Designing an antibody Fv against a starvation-inducible DNA-binding protein

The target was a starvation-inducible DNA-binding protein from Bacteroidota. The site considered here was a largely helical surface, together with the N-terminus and a neighbouring loop.

Target sequence: MKTNNSQLAERLNVLLSDYQIFYQNLRNMHWNVKGSQFFMLHEKYEELYNEAAATVDEIAERILMIGGKPLHTFADYLKTAGLKEAGYVSDGKEGIELVLENSRYLLKSFKEILELAEGDEGTSALMSDLIGSTEKRIWMLGSCLG

Starting heavy and light variable domains: VH: EVQLVESGGGLIQPGGSLRLSCVVSGFDFDLIKMSWIRQAPGKGLEWVSVILLELLIFYADSVKGRFTISRDSSQNTLYLQMNSLRAEDTAVYYCARQQQNEVAWGQGTLVTVSS VL: DIQMTQSPSPLSASVGDRVTITCQASQDVGSFLNWYQQKPGKAPKLLIHDGDKLQAGVPSRFSGSGSGTDFTFTISSLQPEDIATYYCQQDYRLLGTFGGGTKVEIK

Folding the sequences together gives this model.
Amino acid sequence: MKTNNSQLAERLNVLLSDYQIFYQNLRNMHWNVKGSQFFMLHEKYEELYNEAAATVDEIAERILMIGGKPLHTFADYLKTAGLKEAGYVSDGKEGIELVLENSRYLLKSFKEILELAEGDEGTSALMSDLIGSTEKRIWMLGSCLG
Amino acid sequence: EVQLVESGGGLIQPGGSLRLSCVVSGFDFDLIKMSWIRQAPGKGLEWVSVILLELLIFYADSVKGRFTISRDSSQNTLYLQMNSLRAEDTAVYYCARQQQNEVAWGQGTLVTVSS
Amino acid sequence: DIQMTQSPSPLSASVGDRVTITCQASQDVGSFLNWYQQKPGKAPKLLIHDGDKLQAGVPSRFSGSGSGTDFTFTISSLQPEDIATYYCQQDYRLLGTFGGGTKVEIK
């Protein structure tokens, strides 16, 4: 599929908004995790939300590079995101399953953007990197469920 | 809680036009991937069109150039404008909404294209 | 477009039988494959997403497996209420194409 830069920027703003929700979901789980896996998950969720924050910046800057305008308010993120806010989660297994669910949704989004970004090597490269790291995350967290 | 209600189907002659409506309640309409799917009598499901936000619109090759998907967020309504209708467009038309792994379908509205 | 091929179509089985439906994609769709159930006069109902993940409230006799191009849907012990047409759908591309359907009947 071919798209112009305005359509691609619109789709990237959905992903930006999704990553803002993902970021907050990870912080929620980092704060509230309890149980026998506490030390491992508390540290892992922190690592993941730091990665999500860096990714937010990369997506926002890519939108700018292709001539778009990144969304910049929490109200717009909540309105635009397809990803849902998690609510209170403290159980280790439930938290891991939530991150896996969020990660599989994001993975579909990366593949959709690859399809839309035919001919845009910069956007395709960013999506390919995110696919790789997200597939690794899914494998690692899935192994915790085991 | 999430409800989708299609309307606007009916009997039309080949070459005619119809506009289908899908009124949606129980969620925030602006953020949602919305689709039209059709099913000819005794046949399988066929994807027709999808809209994501304002600009991301796609059509099946069989309807491209004849059908137009649109939405009115102030009325929580998805539309399918169907022009130059053909006998092979005869089907039940469903609207569907997807967010992550949650998919909601309407009840469908029948479009019959016949002389 | 990604072509989805289902078999068998149709299928007859007895109550209590294990029912197996296969779906083949024309190209690699990863694990992004859904299974729907449709009863006469009703809209389709999503049973399984991402190849093997059950929707909430779906009985555990339903299961899915596979990845890439070859997928399997199983009813471990057919019940009378499971009479329906079952569809696979790839959820890998924006244009989510469906298989041709498998009508399951009690013999």
């Amino acid at each position: 599929m071919k798209t112009n830069n305005s359509q691609l920027a619109e789709r990237l703003n959905v992903l930006l908004s999704d990553y803002q929700i993902f970021y907050q979901n990870l912080r929620n789980m980092h704060w509230n995790v309890k149980g026998s896996q506490f030390f491992m998950l508390h540290e892992k969720y922190e690592e993941l939300y730091n990665e999500a924050a860096a990714t937010v910046d990369e997506i926002a800057e890519r939108i700018l590079m292709i001539g778009g305008k990144p969304l910049h308010t929490f109200a717009d993120y909540l309105k635009t995101a397809g990803l849902k806010e998690a609510g209170y989660v403290s159980d280790g297994k439930e938290g891991i399953e939530l991150v896996l669910e969020n990660s599989r949704y994001l993975l579909k989004s990366f593949k959709e953007i690859l399809e839309l970004a035919e001919g845009d090597e910069g956007t395709s490269a960013l999506m390919s990197d995110l696919i790789g790291s997200t597939e690794k995350r899914i494998w690692m967290l899935g192994s915790c469920l085991g | 809680e999430v409800q989708l209600v299609e309307s606007g189907g009916g009997l039309i002659q080949p070459g005619g036009s119809l506009r289908l409506s899908c009124v949606v309640s129980g969620f925030d309409f602006d953020l949602i991937k919305m689709s039209w799917i059709r099913q000819a009598p005794g046949k399988g499901l066929e994807w027709v069109s999808v809209i994501l936000l304002e600009l991301l619109i796609f059509y099946a090759d069989s309807v491209k150039g004849r059908f137009t998907i649109s939405r009115d967020s102030s009325q929580n309504t998805l539309y399918l404008q169907m022009n130059s209708l053909r006998a092979e467009d005869t089907a039940v038309y469903y609207c569907a909404r997807q967010q992550q792994n949650e998919v909601a379908w309407g009840q469908g509205t029948l479009v019959t294209v016949s002389s | 477009d990604i072509q989805m091929t289902q078999s068998p179509s149709p299928l007859s089985a007895s109550v209590g039988d294990r029912v197996t439906i296969t779906c083949q994609a024309s190209q690699d769709v990863g694990s992004f494959l859904n299974w729907y159930q449709q009863k006469p006069g009703k809209a389709p109902k999503l049973l399984i997403h991402d190849g093997d993940k059950l929707q909430a409230g779906v009985p555990s006799r339903f299961s899915g497996s596979g990845s890439g191009t070859d997928f399997t849907f199983t009813i471990s012990s057919l019940q009378p209420e499971d009479i329906a047409t079952y569809y696979c759908q790839q959820d890998y591309r924006l244009l989510g194409t469906f298989g041709g359907g498998t009508k399951v009947e009690i013999k």

Residues are numbered sequentially along each chain; binder residues are marked heavy or light, and all others belong to the target. All structures and binding effects were computed, and none was measured in a laboratory.

Trial 1 made the substitution light Y92V in CDR-L3. The starting design could not be placed reliably on the target, so the tyrosine's contacts were unknown. The substitution left the Fv a far stronger predicted binder and was carried forward. Light V92 only grazed E112, too little to explain the gain. Removing a bulky ring may have allowed the surrounding loops to settle against the target.

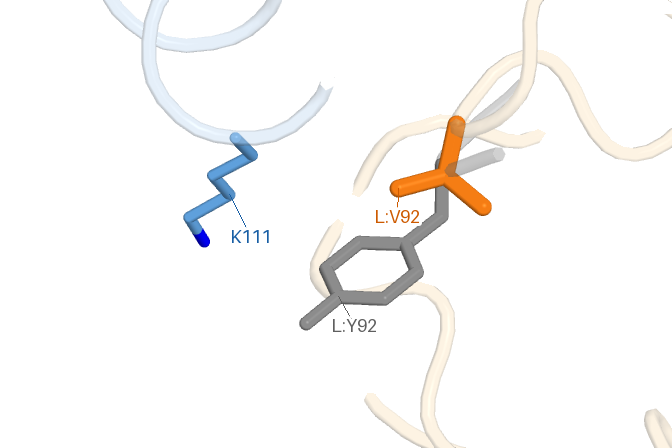
Light Y92V near target K111, with the old side chain gray, the new one orange and target residues blue, as in all close-ups. These views use one predicted model apiece and draw its polar contacts as dashes; the discussion ignores those that don't recur across predictions.

Trial 2 introduced heavy D30E/K33N/L56R/Q100G. Heavy D30 had rested on K79, and heavy K33 had brushed E112. Heavy L56 had lain against Q7 and R11, with a backbone hydrogen bond to E10, while heavy Q100 had contacted L83 and Y105 and hydrogen-bonded to the K84 backbone. Predicted affinity decreased greatly relative to the best design so far, and the set was discarded. No reliable pose remained. Placing arginine beside R11 and removing the glutamine side chain were both plausible causes, which this trial could not separate.

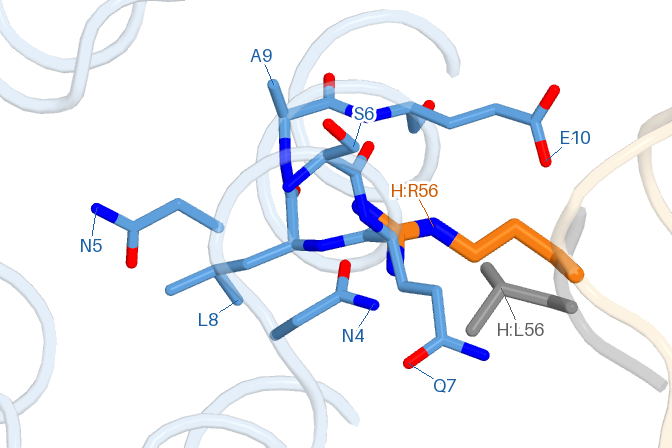
Heavy L56R, with the variant laid onto the earlier design's pose, beside target residues N4 to E10.

Trial 3 tested heavy D30N/Q99R. Heavy D30 had touched K79, while heavy Q99, in CDR-H3, had contacted G82 and K84 and hydrogen-bonded to the G82 backbone. Introducing the pair raised predicted affinity, and both were kept. Heavy N30 formed hydrogen bonds to the backbone of L78, K79 and A81, heavy R99 preserved the glutamine's contacts, and heavy L56 additionally reached L116. Unlike aspartate, asparagine can donate hydrogen bonds to exposed carbonyls at the end of a helix. This offered a likely explanation, although neither substitution was tested alone.

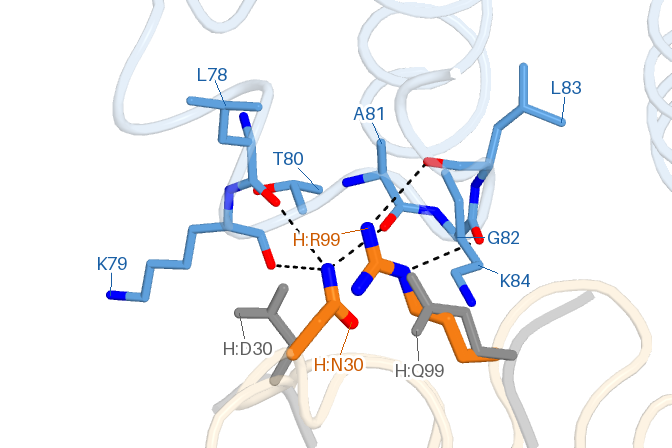
Heavy D30N/Q99R beside target residues L78 to K84.

Trial 4 made light K53I in CDR-L2, where the lysine had leaned on the similarly charged R104. The substitution left the Fv about as good a binder in the prediction and was not retained. Light I53 still contacted R104. Any repulsion between the original side chains was therefore probably small, or its relief was offset by exposing a hydrophobic group.

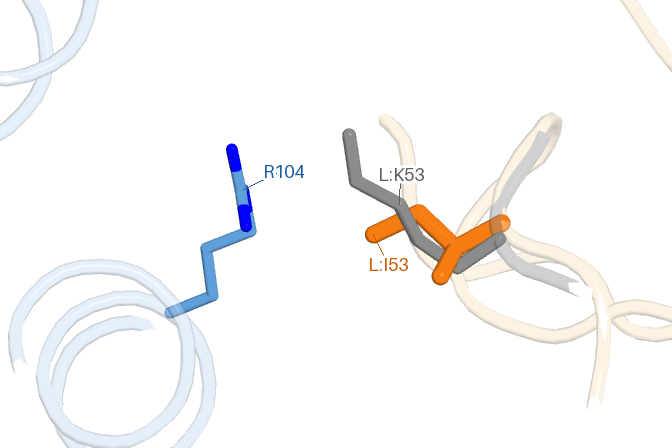
Light K53I beside target R104.

Trial 5 combined heavy I32V with light L94P. Heavy I32 had sat against V14 and T80, and light L94 against E112. Modelled affinity decreased, so the best design so far stood. Heavy V32 merely skimmed K79, whereas light P94 stayed on E112. Heavy N30 also lost its hydrogen bond to A81, heavy L55 its packing on Q7, and heavy L56 its contact with L116. The shorter valine may have loosened the heavy chain's fit, though proline could also have altered CDR-L3.

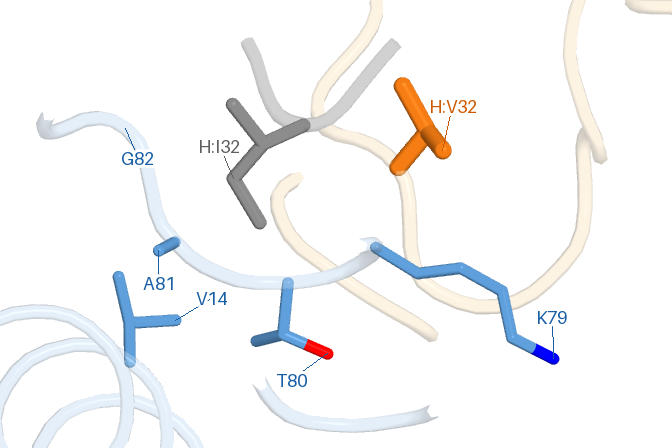
Heavy I32V with target V14 and residues K79 to G82.

Trial 6 placed light G30D in CDR-L1, at a glycine with no persistent target contact. Introducing it kept predicted affinity about the same, and it was not adopted. Light D30 formed a salt bridge with K111 but also lay near E135, so attraction and repulsion may have cancelled.

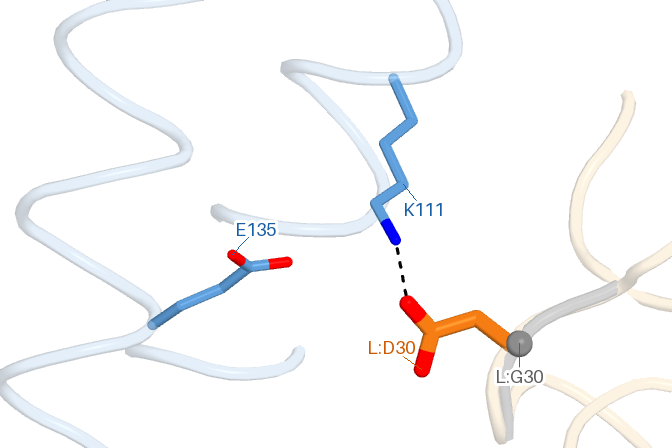
Light G30D with target K111 and E135.

Trial 7 tested light L33V, at another CDR-L1 residue that had no lasting contact with the target. It left the Fv a roughly equal predicted binder, and the leucine was retained. Light V33 likewise stayed clear of the target, consistent with a conservative change outside the interface.

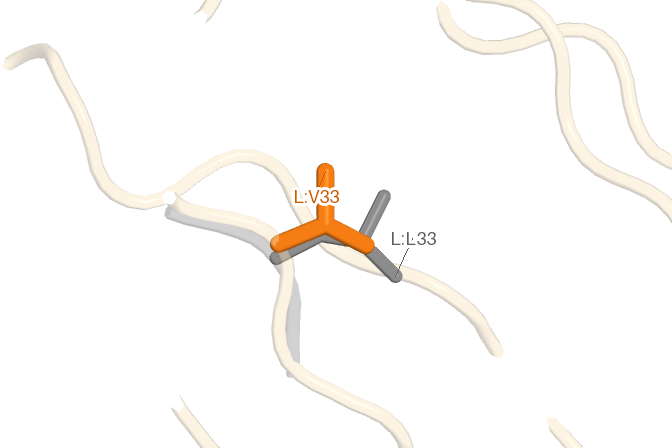
Light L33V, with no target residue near enough to be drawn.

Trial 8 introduced light D91G/R93S in CDR-L3. Light D91 had lain against K108 and light R93 against E115, each forming a salt bridge. Computed affinity decreased against the best design so far, and the pair was dropped. Neither new residue held a contact, and the Fv adopted a different pose. The charge pairs had probably helped to orient the loop, although their separate contributions were unresolved.

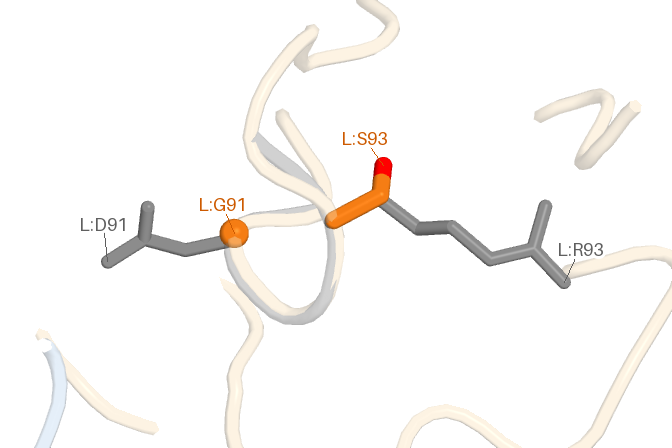
Light D91G/R93S, with the old binder laid onto the new pose and no target residue near enough to be drawn.

Trial 9 combined heavy L53P/F58L with light F32S/D50L. In CDR-H2, heavy L53 had contacted E10, V14 and T80, and heavy F58 had touched M1. Light F32 had lain across L107, K108 and K111, and light D50 had formed a salt bridge with K108. Introducing the set lowered predicted affinity greatly, and none of it was kept. The Fv could no longer be positioned with confidence. Losing aromatic surface, a charge pair and backbone flexibility together probably undermined both chains' contacts, but no single substitution could be blamed.

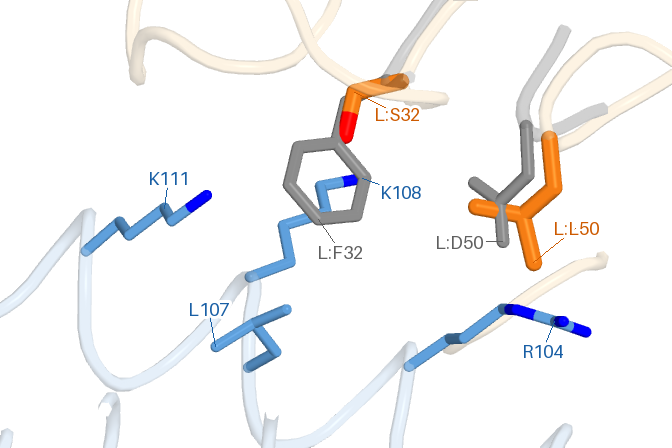
Light F32S/D50L with target R104, L107, K108 and K111.

Trial 10 made light L94Y, replacing the leucine that rested on E112. It left the Fv a weaker predicted binder and was rejected. Light Y94 nevertheless contacted E112 and L116 and hydrogen-bonded to R11, so the contacts did not explain the result. The larger, stiffer side chain may have carried a cost in strain or desolvation.

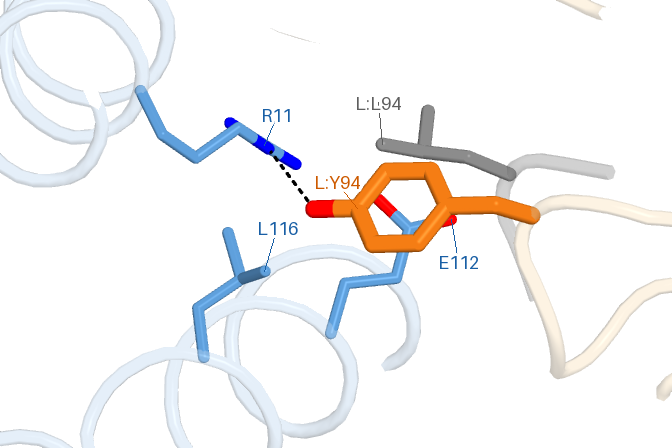
Light L94Y with target R11, E112 and L116.

Trial 11 tested heavy L56R alone, at the CDR-H2 leucine lying among Q7, R11 and L116. Predicted affinity decreased greatly, and the leucine stayed. No dependable pose was found. A long, positively charged side chain was probably ill suited to a snug position beside R11. This substitution could by itself have accounted for the loss in trial 2, though that did not show its companions to be harmless.

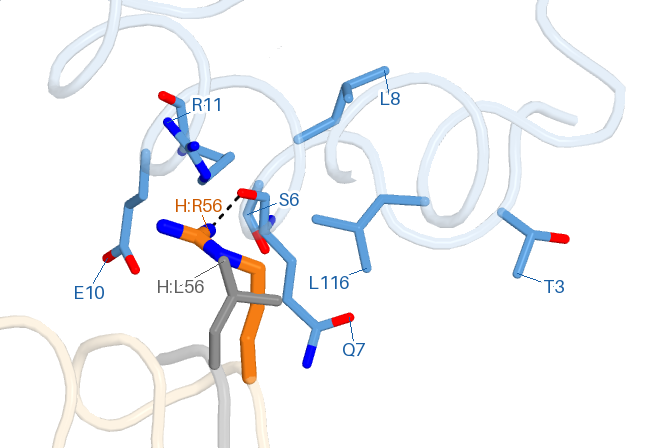
Heavy L56R among target residues including Q7, E10, R11 and L116.

Trial 12 combined heavy K33R/L55N/E102D with light S31F. Neither heavy K33 nor light S31 had a persistent contact in the best design so far. Heavy L55 had touched S6, Q7 and E10, with backbone hydrogen bonds to Q7 and E10, and heavy E102 had lain against K84 in a salt bridge. Introducing the set raised modelled affinity, and all of it was carried forward.

Heavy R33 now formed a salt bridge with E112, despite lying near R11, and light F31 covered R104 and L107. Heavy N55 kept only the backbone bond to Q7, and heavy D102 kept the salt bridge. Elsewhere, light D50 gained contact with R104 and light L94 with M1 and E115, while heavy N30 lost its bond to K79. The added aromatic packing and charge pair plausibly outweighed the losses, but no substitution was isolated.

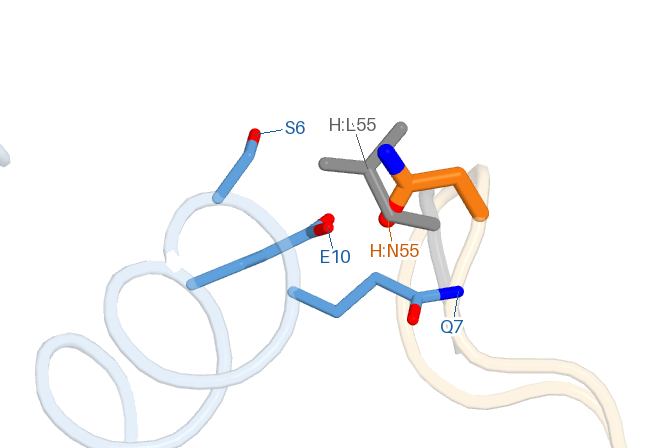
Heavy L55N beside target S6, Q7 and E10.

Trial 13 combined heavy L52R/Q100R with light F31Y/L94I. Heavy L52 had only brushed R11 and E112, whereas heavy Q100 had contacted L83, K84 and Y105 and bonded to the K84 backbone. Light F31 had covered R104 and L107, and light L94 had touched M1, E112, E115 and L116. The set left the Fv a weaker predicted binder and was discarded.

The pose changed, and neither light substitution held a contact. Heavy R52 formed salt bridges with E51 and D129 and a hydrogen bond to S133, while heavy R100 contacted S128 and I131 and paired with E135. The arginines may have favoured another, acidic surface that did not compensate for the original interface.

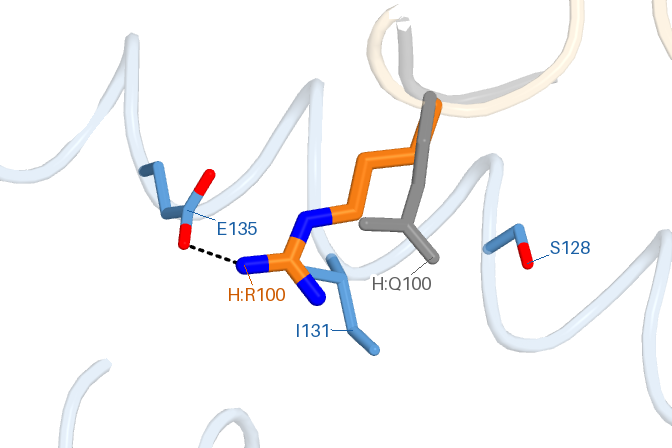
Heavy Q100R, with the old binder laid onto the new pose, beside target S128, I131 and E135.

Trial 14 paired heavy R99N with light F31V. Heavy R99 had lain along G82 and K84, bonding to the G82 backbone, and light F31 had rested on R104 and L107. Predicted affinity decreased greatly, and neither was kept. Heavy N99 scarcely reached G82 and K84, and light V31 had no stable contact. Heavy N30 also lost its bond to A81, and heavy I32 its packing on V14 and T80. Because glutamine and arginine had both served at heavy 99, asparagine was perhaps too short, although loss of the light-chain ring may have contributed.

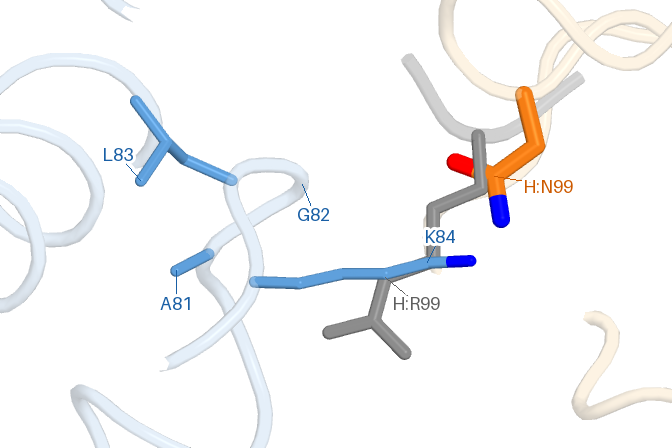
Heavy R99N beside target residues A81 to K84.

The best design overall came from trial 12. It carried heavy D30N/K33R/L55N/Q99R/E102D and light S31F/Y92V, had a confidently modelled interface, and was predicted to bind far better than the starting Fv.

Final sequences: VH: EVQLVESGGGLIQPGGSLRLSCVVSGFDFNLIRMSWIRQAPGKGLEWVSVILLENLIFYADSVKGRFTISRDSSQNTLYLQMNSLRAEDTAVYYCARQRQNDVAWGQGTLVTVSS VL: DIQMTQSPSPLSASVGDRVTITCQASQDVGFFLNWYQQKPGKAPKLLIHDGDKLQAGVPSRFSGSGSGTDFTFTISSLQPEDIATYYCQQDVRLLGTFGGGTKVEIK

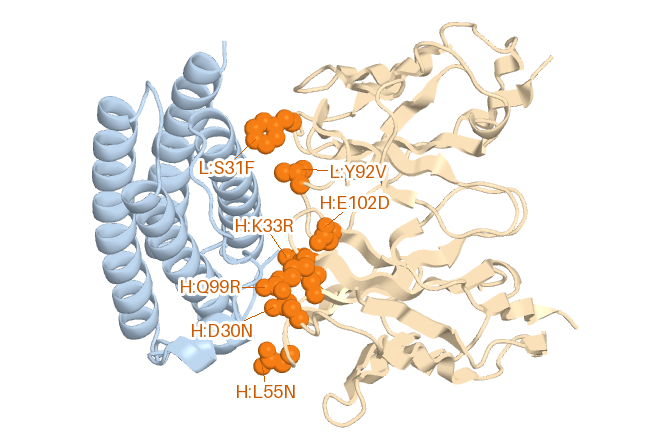
The whole final complex, with the target pale blue, the binder pale orange and side chains that differ from the start as orange spheres.

Against this target, the predictions favoured nonpolar side chains on the helices: heavy I32 and L53 around V14, heavy L56 and F58 and light L94 around L116, and the rings of light F31 and F32 over R104 and L107. The loop from A81 to K84 suited polar partners, namely a hydrogen-bond donor at heavy 30, a long donor at heavy 99, glutamine at heavy 100 and an acid at heavy 102. Complementary charges joined light D91 to K108 and heavy R33 to E112. Many of these preferences rested on grouped substitutions; the clearest individual ones were valine over tyrosine at light 92, leucine over tyrosine at light 94, and leucine over arginine at heavy 56. The predictions also argued against sets that shortened heavy 32 or 99 or stripped the charges from CDR-L3.